# Editing an antibody Fv against a Traorella post-transcriptional regulator

The target is a post-transcriptional regulator from Traorella, possibly just one domain of it.

Target sequence: MDSKLQHQIELAIAIKTSQLQRCDLKSITEQHVRDTLYGSVWKNRPPKTFSKAVDDIFKITVNEIVAYLSSQAIILGGQMDESELDALIGEYSW

Starting Fv, with each chain numbered sequentially: VH: EVQLVQSGAEVKKPGASVKVSCKASGYTSTSLKNYWVRQAPGQGLEWIGEILLVILEINFNEKFKSRATLTVDTSTSTAYLELSSLRSEDTAVYYCARGAGMKYWGQGTLVTVSS VL: DIQMTQSPSSLSASVGDRVTITCKASQNINNKLAWFQQKPGKAPKGLIYSASKLLSGVPSRFSGSGSGTDFTLTISSLQPEDFATYYCQQYYSLPRTFGQGTKVEIK

In silico complex, binder last:
């Protein structure tokens, strides 16, 4: 049950990643999507159902991925002031 | 303070290639985004392309896509623009910019293409 | 490509004057507009993003407004270091495009 469910979650991530690559940024990887889900979307709010997990996966946006990865770069020793981070996120917001 | 230092002026013949470098000092956030812009003599600004480094996403102005290459050497904090098949209309000052919002710019590199 | 048209092409002003520069987009760009300053013989530098937000370190005498197609840069009290050419840029769609520039000269 758990391995089938995890496999289906990974399949949904792969499908979402393919969609993002086609429609948004071609260099997005499954790992970028996975990192954003587990590091931000689900950090303190794990999905209680497979249906909720799938919904969360398909609702993820490119600006959420860029925001998460950029904030992690800052935390890991990057230097970026708040106006630069806001400008960066804005370049990738719909 | 952020300092972006570009390589020196170049004189090229039509058909040649040029590689312009842009080294950042004292600024680690240049690892997030880098842009290239040019300015022909007496003219306005033209965007060439950019790199989003957190995912290595490169986007080009279609005008340059077949002739331009953007790269970054993270060990030296240096970005590169290579432009091939040069023509006289490629004569311009080539700028790198870094930081979101193109906040910081290099001093520019004059590339002159003449026979 | 989205065309950006600035007015005026040039203006003369004195220190302390209020200066207003306009930028018009050929189609809706929401608030995806930036402003840049370029002094003679120097590289540009960024001033404003998202039409009205100042980058850090930019003096508060600079302000931006507008959305859609019509945008304005205002310098509330012109200083000696503000004599320069100003460019707007849209980043709503690729390629990014700049206005032709507005030269602010000393009177």
């Amino acid at each position: 049950m758990d391995s089938k469910l995890q496999h289906q979650i990974e399949l949904a991530i792969a499908i979402k990643t393919s969609q993002l690559q086609r429609c948004d940024l071609k260099s997005i990887t499954e790992q970028h999507v996975r990192d954003t889900l587990y590091g931000s979307v689900w950090k303190n709010r794990p999905p209680k159902t497979f249906s909720k997990a799938v919904d969360d996966i398909f609702k993820i946006t490119v600006n959420e991925i860029v925001a998460y990865l950029s904030s992690q770069a800052i935390i890991l020793g990057g230097q970026m002031d708040e106006s630069e981070l806001d400008a960066l996120i804005g370049e990738y917001s719909w | 303070e952020v300092q972006l230092v570009q390589s020196g002026a170049e004189v090229k013949k039509p058909g040649a290639s040029v590689k312009v470098s842009c080294k950042a000092s004292g600024y680690t956030s240049t690892s997030l985004k880098n842009y290239w812009v040019r300015q022909a003599p007496g003219q306005g600004l033209e965007w060439i392309g950019e790199i989003l480094l957190v995912i290595l996403e490169i986007n080009f102005n279609e005008k340059f896509k077949s002739r331009a290459t953007l790269t970054v050497d993270t060990s030296t904090s240096t970005a590169y623009l290579e432009l091939s098949s040069l023509r006289s209309e490629d004569t311009a000052v080539y700028y790198c910019a870094r930081g979101a919002g193109m906040k910081y710019w290099g001093q520019g590199t004059l590339v002159t293409v003449s026979s | 490509d989205i065309q950006m048209t600035q007015s005026p092409s040039s203006l003369s002003a004195s220190v302390g004057d209020r200066v207003t520069i306009t930028c018009k987009a050929s189609q809706n760009i929401n608030n995806k507009l930036a402003w840049f300053q370029q002094k003679p013989g120097k590289a540009p530098k960024g001033l404003i993003y998202s039409a009205s937000k100042l980058l850090s370190g930019v003096p508060s005498r600079f302000s931006g407004s507008g959305s859609g197609t019509d945008f304005t840069l205002t310098i509330s009290s012109l200083q000696p270091e503000d004599f320069a050419t100003y460019y707007c840029q849209q980043y709503y769609s690729l390629p990014r495009t700049f206005g032709q520039g507005t030269k602010v000269e000393i009177k």

All structures and binding effects here are computed predictions, not measurements.

## Round 1: heavy-chain L52F and light-chain K32R

L52F with K32R is predicted to weaken binding greatly. In the starting design, heavy-chain L52 in CDR-H2 rests against target Y92, and light-chain K32 in CDR-L1 hydrogen-bonds to the target G90 backbone. Both replacements are larger and may fit poorly, but the variant has no reliable pose to show which matters.

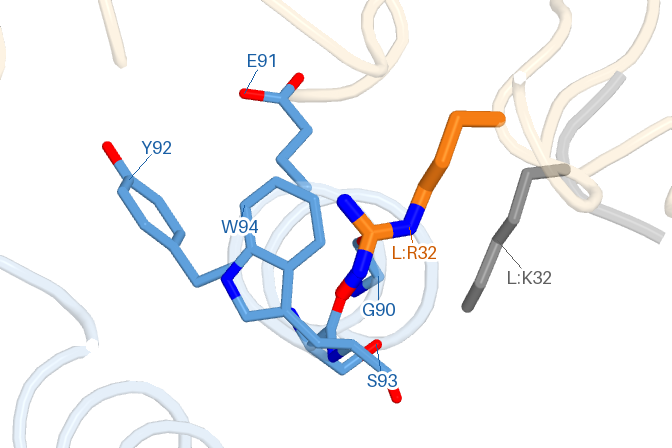
Light-chain K32R near target G90 to W94, with the old side chain gray, the new one orange and target residues blue. Each close-up shows one of several predicted models, with close polar atoms joined by dashes; the discussion ignores those that don't recur across predictions.

## Round 2: heavy-chain S29N and light-chain Y91R

S29N with Y91R comes out ahead in the prediction. In CDR-H1, heavy-chain S29 only grazes target Q79 and E84, whereas the longer asparagine settles against Q79. In CDR-L3, light-chain Y91 lies against target E91, and arginine turns that contact into a salt bridge. Heavy-chain Y35 loses its hydrogen bond to target E91, while heavy-chain L32 gains one, through its backbone, to target E84. Either edit could supply the gain, and both carry forward.

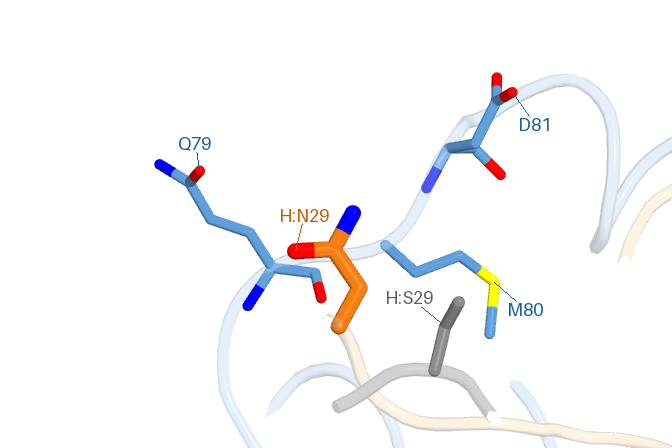
Heavy-chain S29N near target Q79, M80 and D81, with the old binder overlaid on the new pose.

## Round 3: heavy-chain I55S and G99K

Predicted affinity decreases sharply with I55S and G99K, and the complex cannot be modelled with confidence. In the best design so far, heavy-chain I55 in CDR-H2 nestles against target L25, S27 and H32, while heavy-chain G99 in CDR-H3 skims target E84. Serine removes nonpolar bulk and lysine adds a long side chain where there was none, so either could disturb the fit.

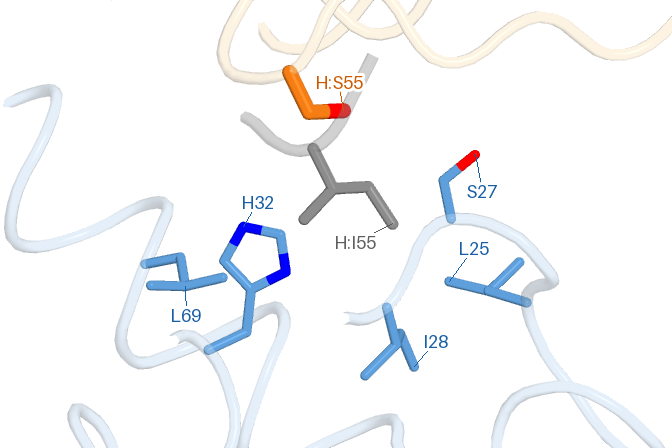
Heavy-chain I55S near target L25, S27, I28, H32 and L69, overlaid on the earlier pose.

## Round 4: heavy-chain L32R and E57Q

The calculation strongly disfavors L32R with E57Q, again leaving no dependable pose. Heavy-chain L32 in CDR-H1 normally contacts target S70, E84 and L88, a partly nonpolar site that may not suit arginine. Heavy-chain E57 in CDR-H2 forms a salt bridge with target K26 and hydrogen-bonds to S27 and both residues' backbones. Neutral glutamine cannot form that salt bridge.

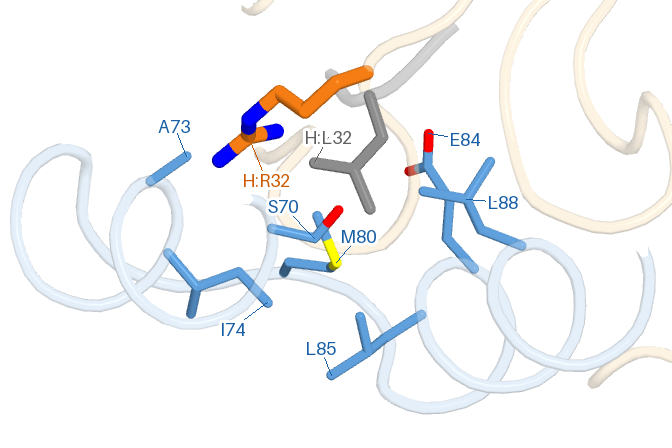
Heavy-chain L32R near target S70, M80, E84 and L88, overlaid on the earlier pose.

## Round 5: heavy-chain S31T and light-chain K32R

S31T with K32R comes out far behind in the prediction. Heavy-chain position 31 in CDR-H1 brushes target E84 with either side chain. Light-chain R32 keeps the lysine's hydrogen bonds to the target E91 and S93 backbones and adds one to G90, but loses contact with W94. Heavy-chain T30 also leaves target A73. These mixed changes do not explain so large a drop.

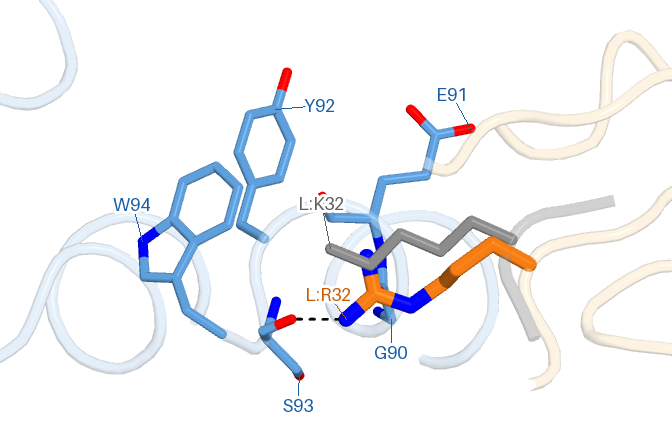
Light-chain K32R beside target G90, E91, Y92, S93 and W94.

## Round 6: light-chain S56N and R91H

S56N and R91H together are predicted to weaken binding substantially. Light-chain S56 in CDR-L2 has no consistent contact here, while asparagine reaches target D81 and S83. Light-chain H91 touches target E91 but lacks the arginine's salt bridge, as expected of a shorter, mostly neutral side chain. That loss, along with fewer CDR-H1 contacts, may outweigh what asparagine adds.

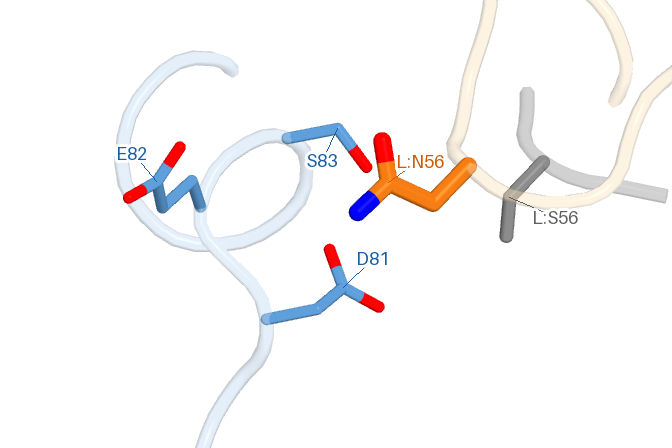
Light-chain S56N beside target D81, E82 and S83.

## Round 7: heavy-chain N34Y and G99N

Predicted affinity increases with N34Y and G99N. Heavy-chain position 34 makes no lasting target contact before or after. Heavy-chain N99 lies against target M80 and E84, apparently filling space that glycine left open. Heavy-chain T30 gains a hydrogen bond to the target Q79 backbone and Y35 regains its bond to target E91, though heavy-chain L32 leaves target E84. N99 offers the more direct explanation, but Y34 could help shape the loops. Both edits are kept.

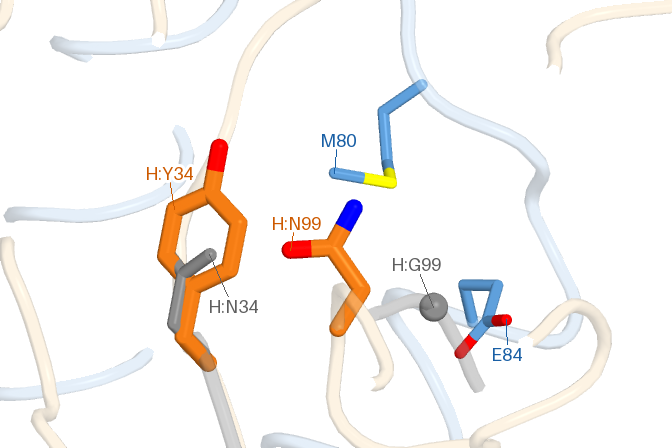
Heavy-chain G99N and N34Y, shown with target M80 and E84.

## Round 8: heavy-chain L56G and light-chain S56R

L56G with S56R is favored by the calculation. Heavy-chain position 56 in CDR-H2 hardly meets target S27 either way, but neighboring I55 shifts from target L25 to I28, perhaps because glycine lets the loop relax. Light-chain S56 now hydrogen-bonds to target D81, and arginine replaces this bond with close contact while keeping a backbone hydrogen bond to target S83. Positive charge plausibly suits this acidic stretch, although no salt bridge appears. Both edits join the best design so far.

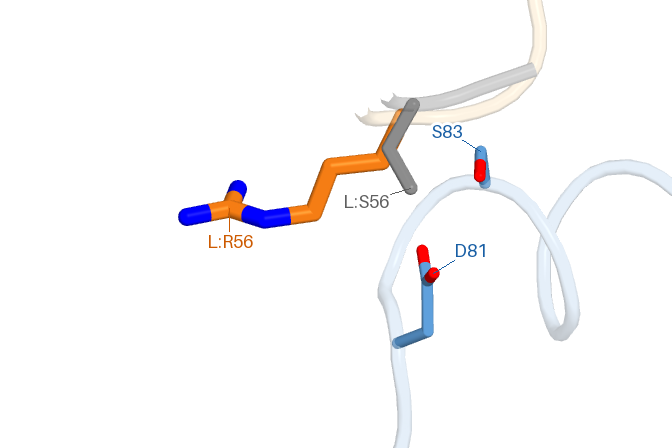
Light-chain S56R beside target D81 and S83.

## Round 9: heavy-chain T30N and G101S

T30N with G101S comes out behind in the prediction. Heavy-chain T30 sits against target A73 and I74 and hydrogen-bonds to the Q79 backbone, while asparagine only skirts G77, Q79 and M80. In CDR-H3, heavy-chain S101 keeps glycine's backbone hydrogen bond to target E84 and adds one from its side chain. This seems insufficient compensation, especially as heavy-chain K103 loses its salt bridge to target D81.

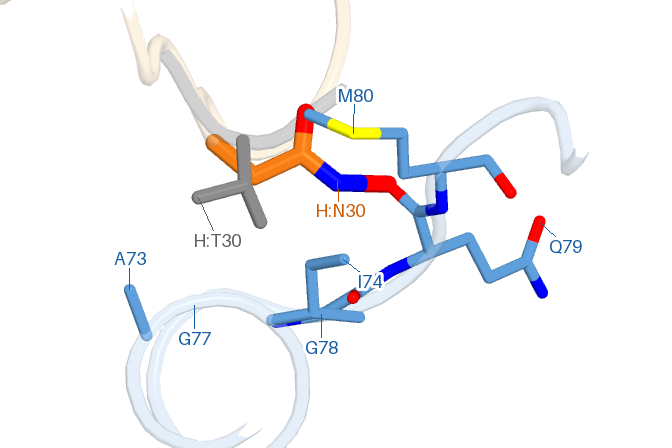
Heavy-chain T30N near target A73, I74, G77, Q79 and M80.

## Round 10: heavy-chain E57D and light-chain K32R

E57D plus K32R is predicted to weaken binding. Heavy-chain D57 retains the salt bridge to target K26 but loses the hydrogen bond to its backbone, probably through shorter reach. Light-chain R32 preserves the lysine's bonds to the target backbone and adds contact with target E91. Even with both charges conserved, the pair is not an equivalent replacement.

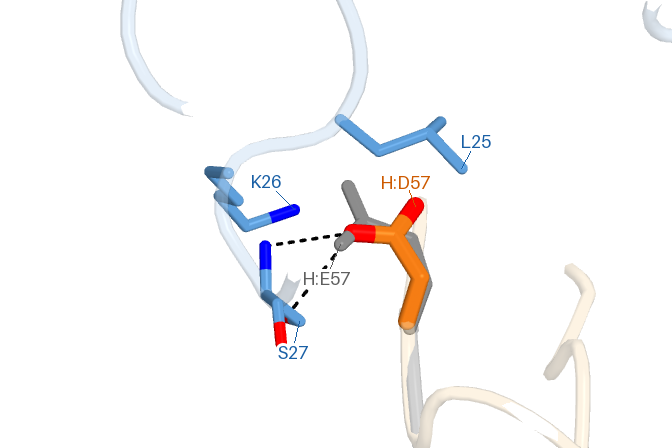
Heavy-chain E57D beside target L25, K26 and S27.

## Round 11: heavy-chain N99W and light-chain R91K

Predicted affinity falls steeply with N99W and R91K. Heavy-chain W99 still touches target E84 but trades M80 for D81, and heavy-chain T30 loses its hydrogen bonds to target Q79. The bulky ring may be displacing CDR-H1. Light-chain K91 touches target E91 without a salt bridge, suggesting that arginine's reach and geometry matter as well as its charge.

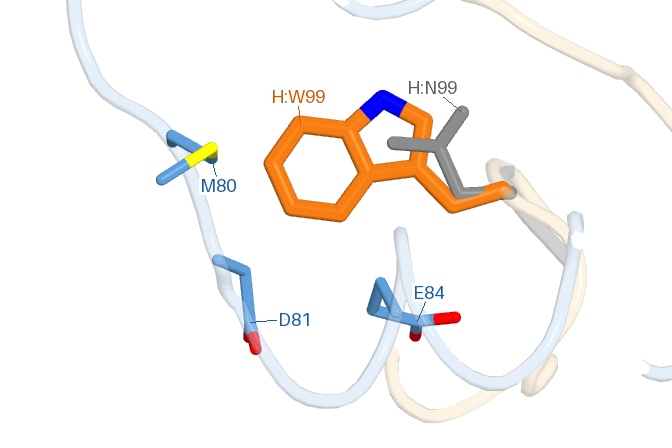
Heavy-chain N99W beside target M80, D81 and E84.

## Round 12: heavy-chain T30S and light-chain R91L

The calculation disfavors T30S with R91L. Heavy-chain S30 keeps a hydrogen bond to the target Q79 backbone but no longer meets A73 and I74, which suggests a role for threonine's methyl group. Light-chain L91 contacts target E91 but cannot pair with its charge. Backbone hydrogen bonds from heavy-chain A100, G101 and K103 to target E84 also disappear.

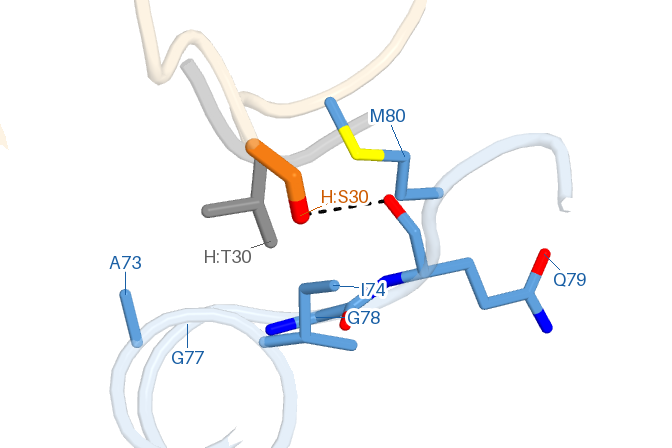
Heavy-chain T30S near target A73, I74 and Q79.

## Round 13: heavy-chain N99E and G101T

With N99E and G101T, predicted affinity decreases. Heavy-chain E99 loses asparagine's contact with target M80 and puts a negative charge next to target E84. Heavy-chain T101 adds a side-chain hydrogen bond and closer contact with that same glutamate. Repulsion, together with a looser hold by CDR-H1, may outweigh these gains.

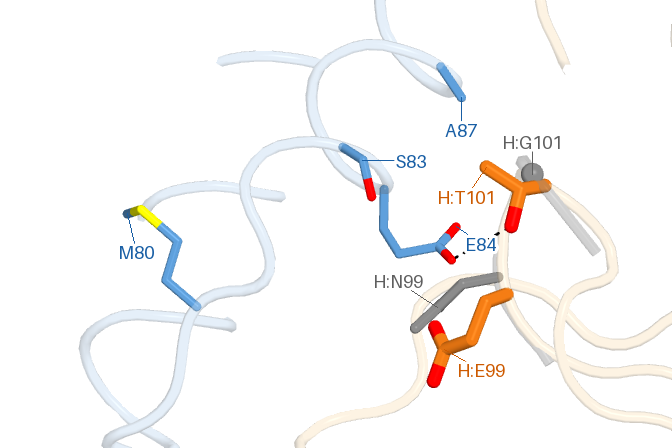
Heavy-chain G101T and N99E near target M80, S83, E84 and A87.

## Round 14: heavy-chain L52V and G101S

L52V with G101S falls far behind in the prediction and yields no trustworthy pose. In the best design so far, heavy-chain L52 spans target L88 and Y92, and heavy-chain G101 bonds to target E84 through its backbone. Valine may be too short for this hydrophobic site, as phenylalanine may be too large, though neither is tested alone.

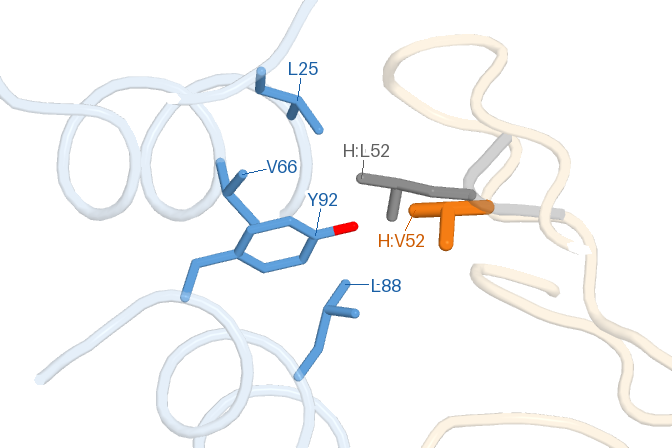
Heavy-chain L52V near target L25, V66, L88 and Y92.

## Round 15: heavy-chain E57L and G101P

E57L and G101P are predicted to weaken binding severely. Heavy-chain L57 keeps contact with target L25 and bonds to S27 through its own backbone, but the carboxylate's salt bridge and hydrogen bonds are gone. Heavy-chain P101 touches target A87 and, having no backbone NH, loses glycine's bond to target E84. Each edit thus removes a polar anchor that probably matters.

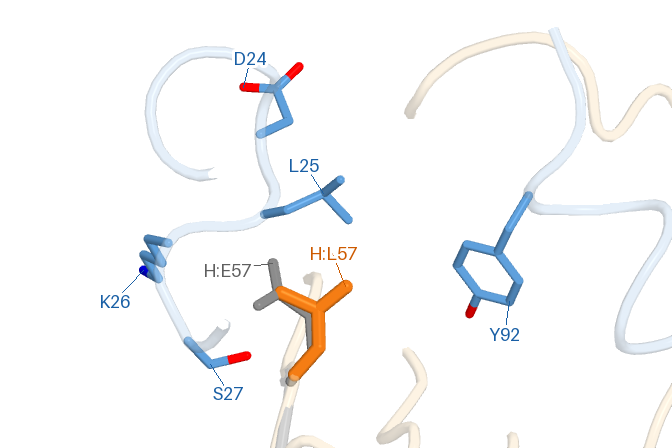
Heavy-chain E57L near target L25, K26, S27 and Y92.

## Round 16: heavy-chain T30N and E57D

T30N combined with E57D is heavily disfavored by the calculation. Heavy-chain N30 manages a hydrogen bond to the target Q79 backbone but misses A73 and I74. Heavy-chain D57 holds target L25 and S27, yet this time loses both the salt bridge and the hydrogen bond to K26. Loosening two separate parts of the interface may explain the size of the drop.

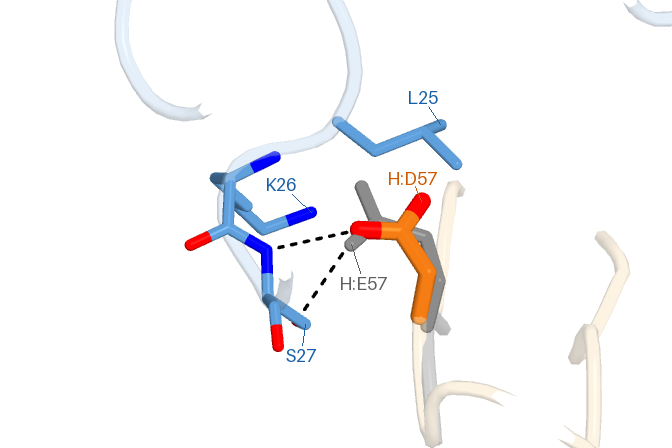
Heavy-chain E57D with target L25, K26 and S27.

## Round 17: heavy-chain G56Y and M102E

Predicted affinity decreases markedly with G56Y and M102E. Heavy-chain Y56, like glycine, scarcely reaches target S27, and neighboring I55 moves from target I28 back to L25. In CDR-H3, heavy-chain M102 grazes target E84, while glutamate makes no stable contact. Heavy-chain A100 and G101 lose their backbone bonds to target E84, perhaps because the added negative charge unsettles the loop.

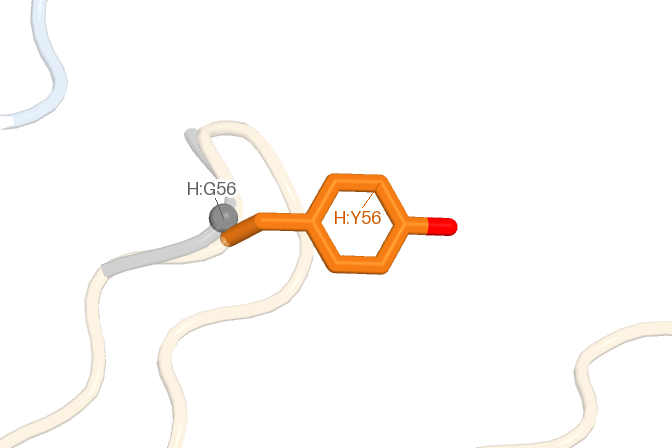
Heavy-chain G56Y, with no target residue close enough to be drawn.

## The best design overall

The round 8 design is the best, with a confidently modelled interface and predicted binding far stronger than the start. It carries heavy-chain S29N, N34Y, L56G and G99N, and light-chain S56R and Y91R.

Final sequence: VH: EVQLVQSGAEVKKPGASVKVSCKASGYTNTSLKYYWVRQAPGQGLEWIGEILLVIGEINFNEKFKSRATLTVDTSTSTAYLELSSLRSEDTAVYYCARNAGMKYWGQGTLVTVSS VL: DIQMTQSPSSLSASVGDRVTITCKASQNINNKLAWFQQKPGKAPKGLIYSASKLLRGVPSRFSGSGSGTDFTLTISSLQPEDFATYYCQQRYSLPRTFGQGTKVEIK

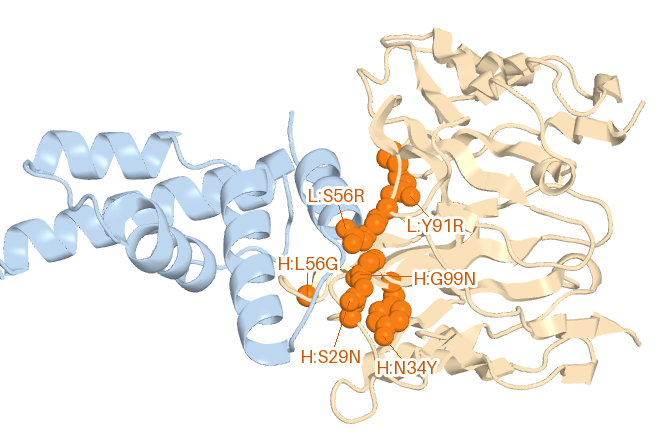
The whole final complex, with the target pale blue, the binder pale orange and side chains that differ from the start as orange spheres.

## What this target wants from a binder

Because every edit comes in a pair, preferences at single positions are inferences.

The predictions favor positive side chains along the target's acidic face. Heavy-chain K33 and light-chain R91 and R96 pair with target E91, light-chain K53 with target D86, and heavy-chain K103 with target D81, which light-chain R56 also touches. Target K26 calls for the opposite charge, with heavy-chain E57 preferred over aspartate, glutamine or leucine.

They also favor well-fitted aliphatic side chains: heavy-chain L32 against target M80 and L88, heavy-chain L52 against target L88 and Y92, and heavy-chain I55 against target I28 and L69. Around target Q79 and M80, modest neutral polar residues do best, namely heavy-chain N29, T30 and N99. Glycine is preferred at heavy-chain 56 and at 101, where the CDR-H3 backbone bonds to target E84.

The predictions argue against acidic or bulky additions to CDR-H3, resizing heavy-chain L52 and replacing heavy-chain T30. Charge-preserving swaps also deserve caution, since every variant with arginine at light-chain 32, lysine at light-chain 91 or aspartate at heavy-chain 57 comes out behind in the prediction.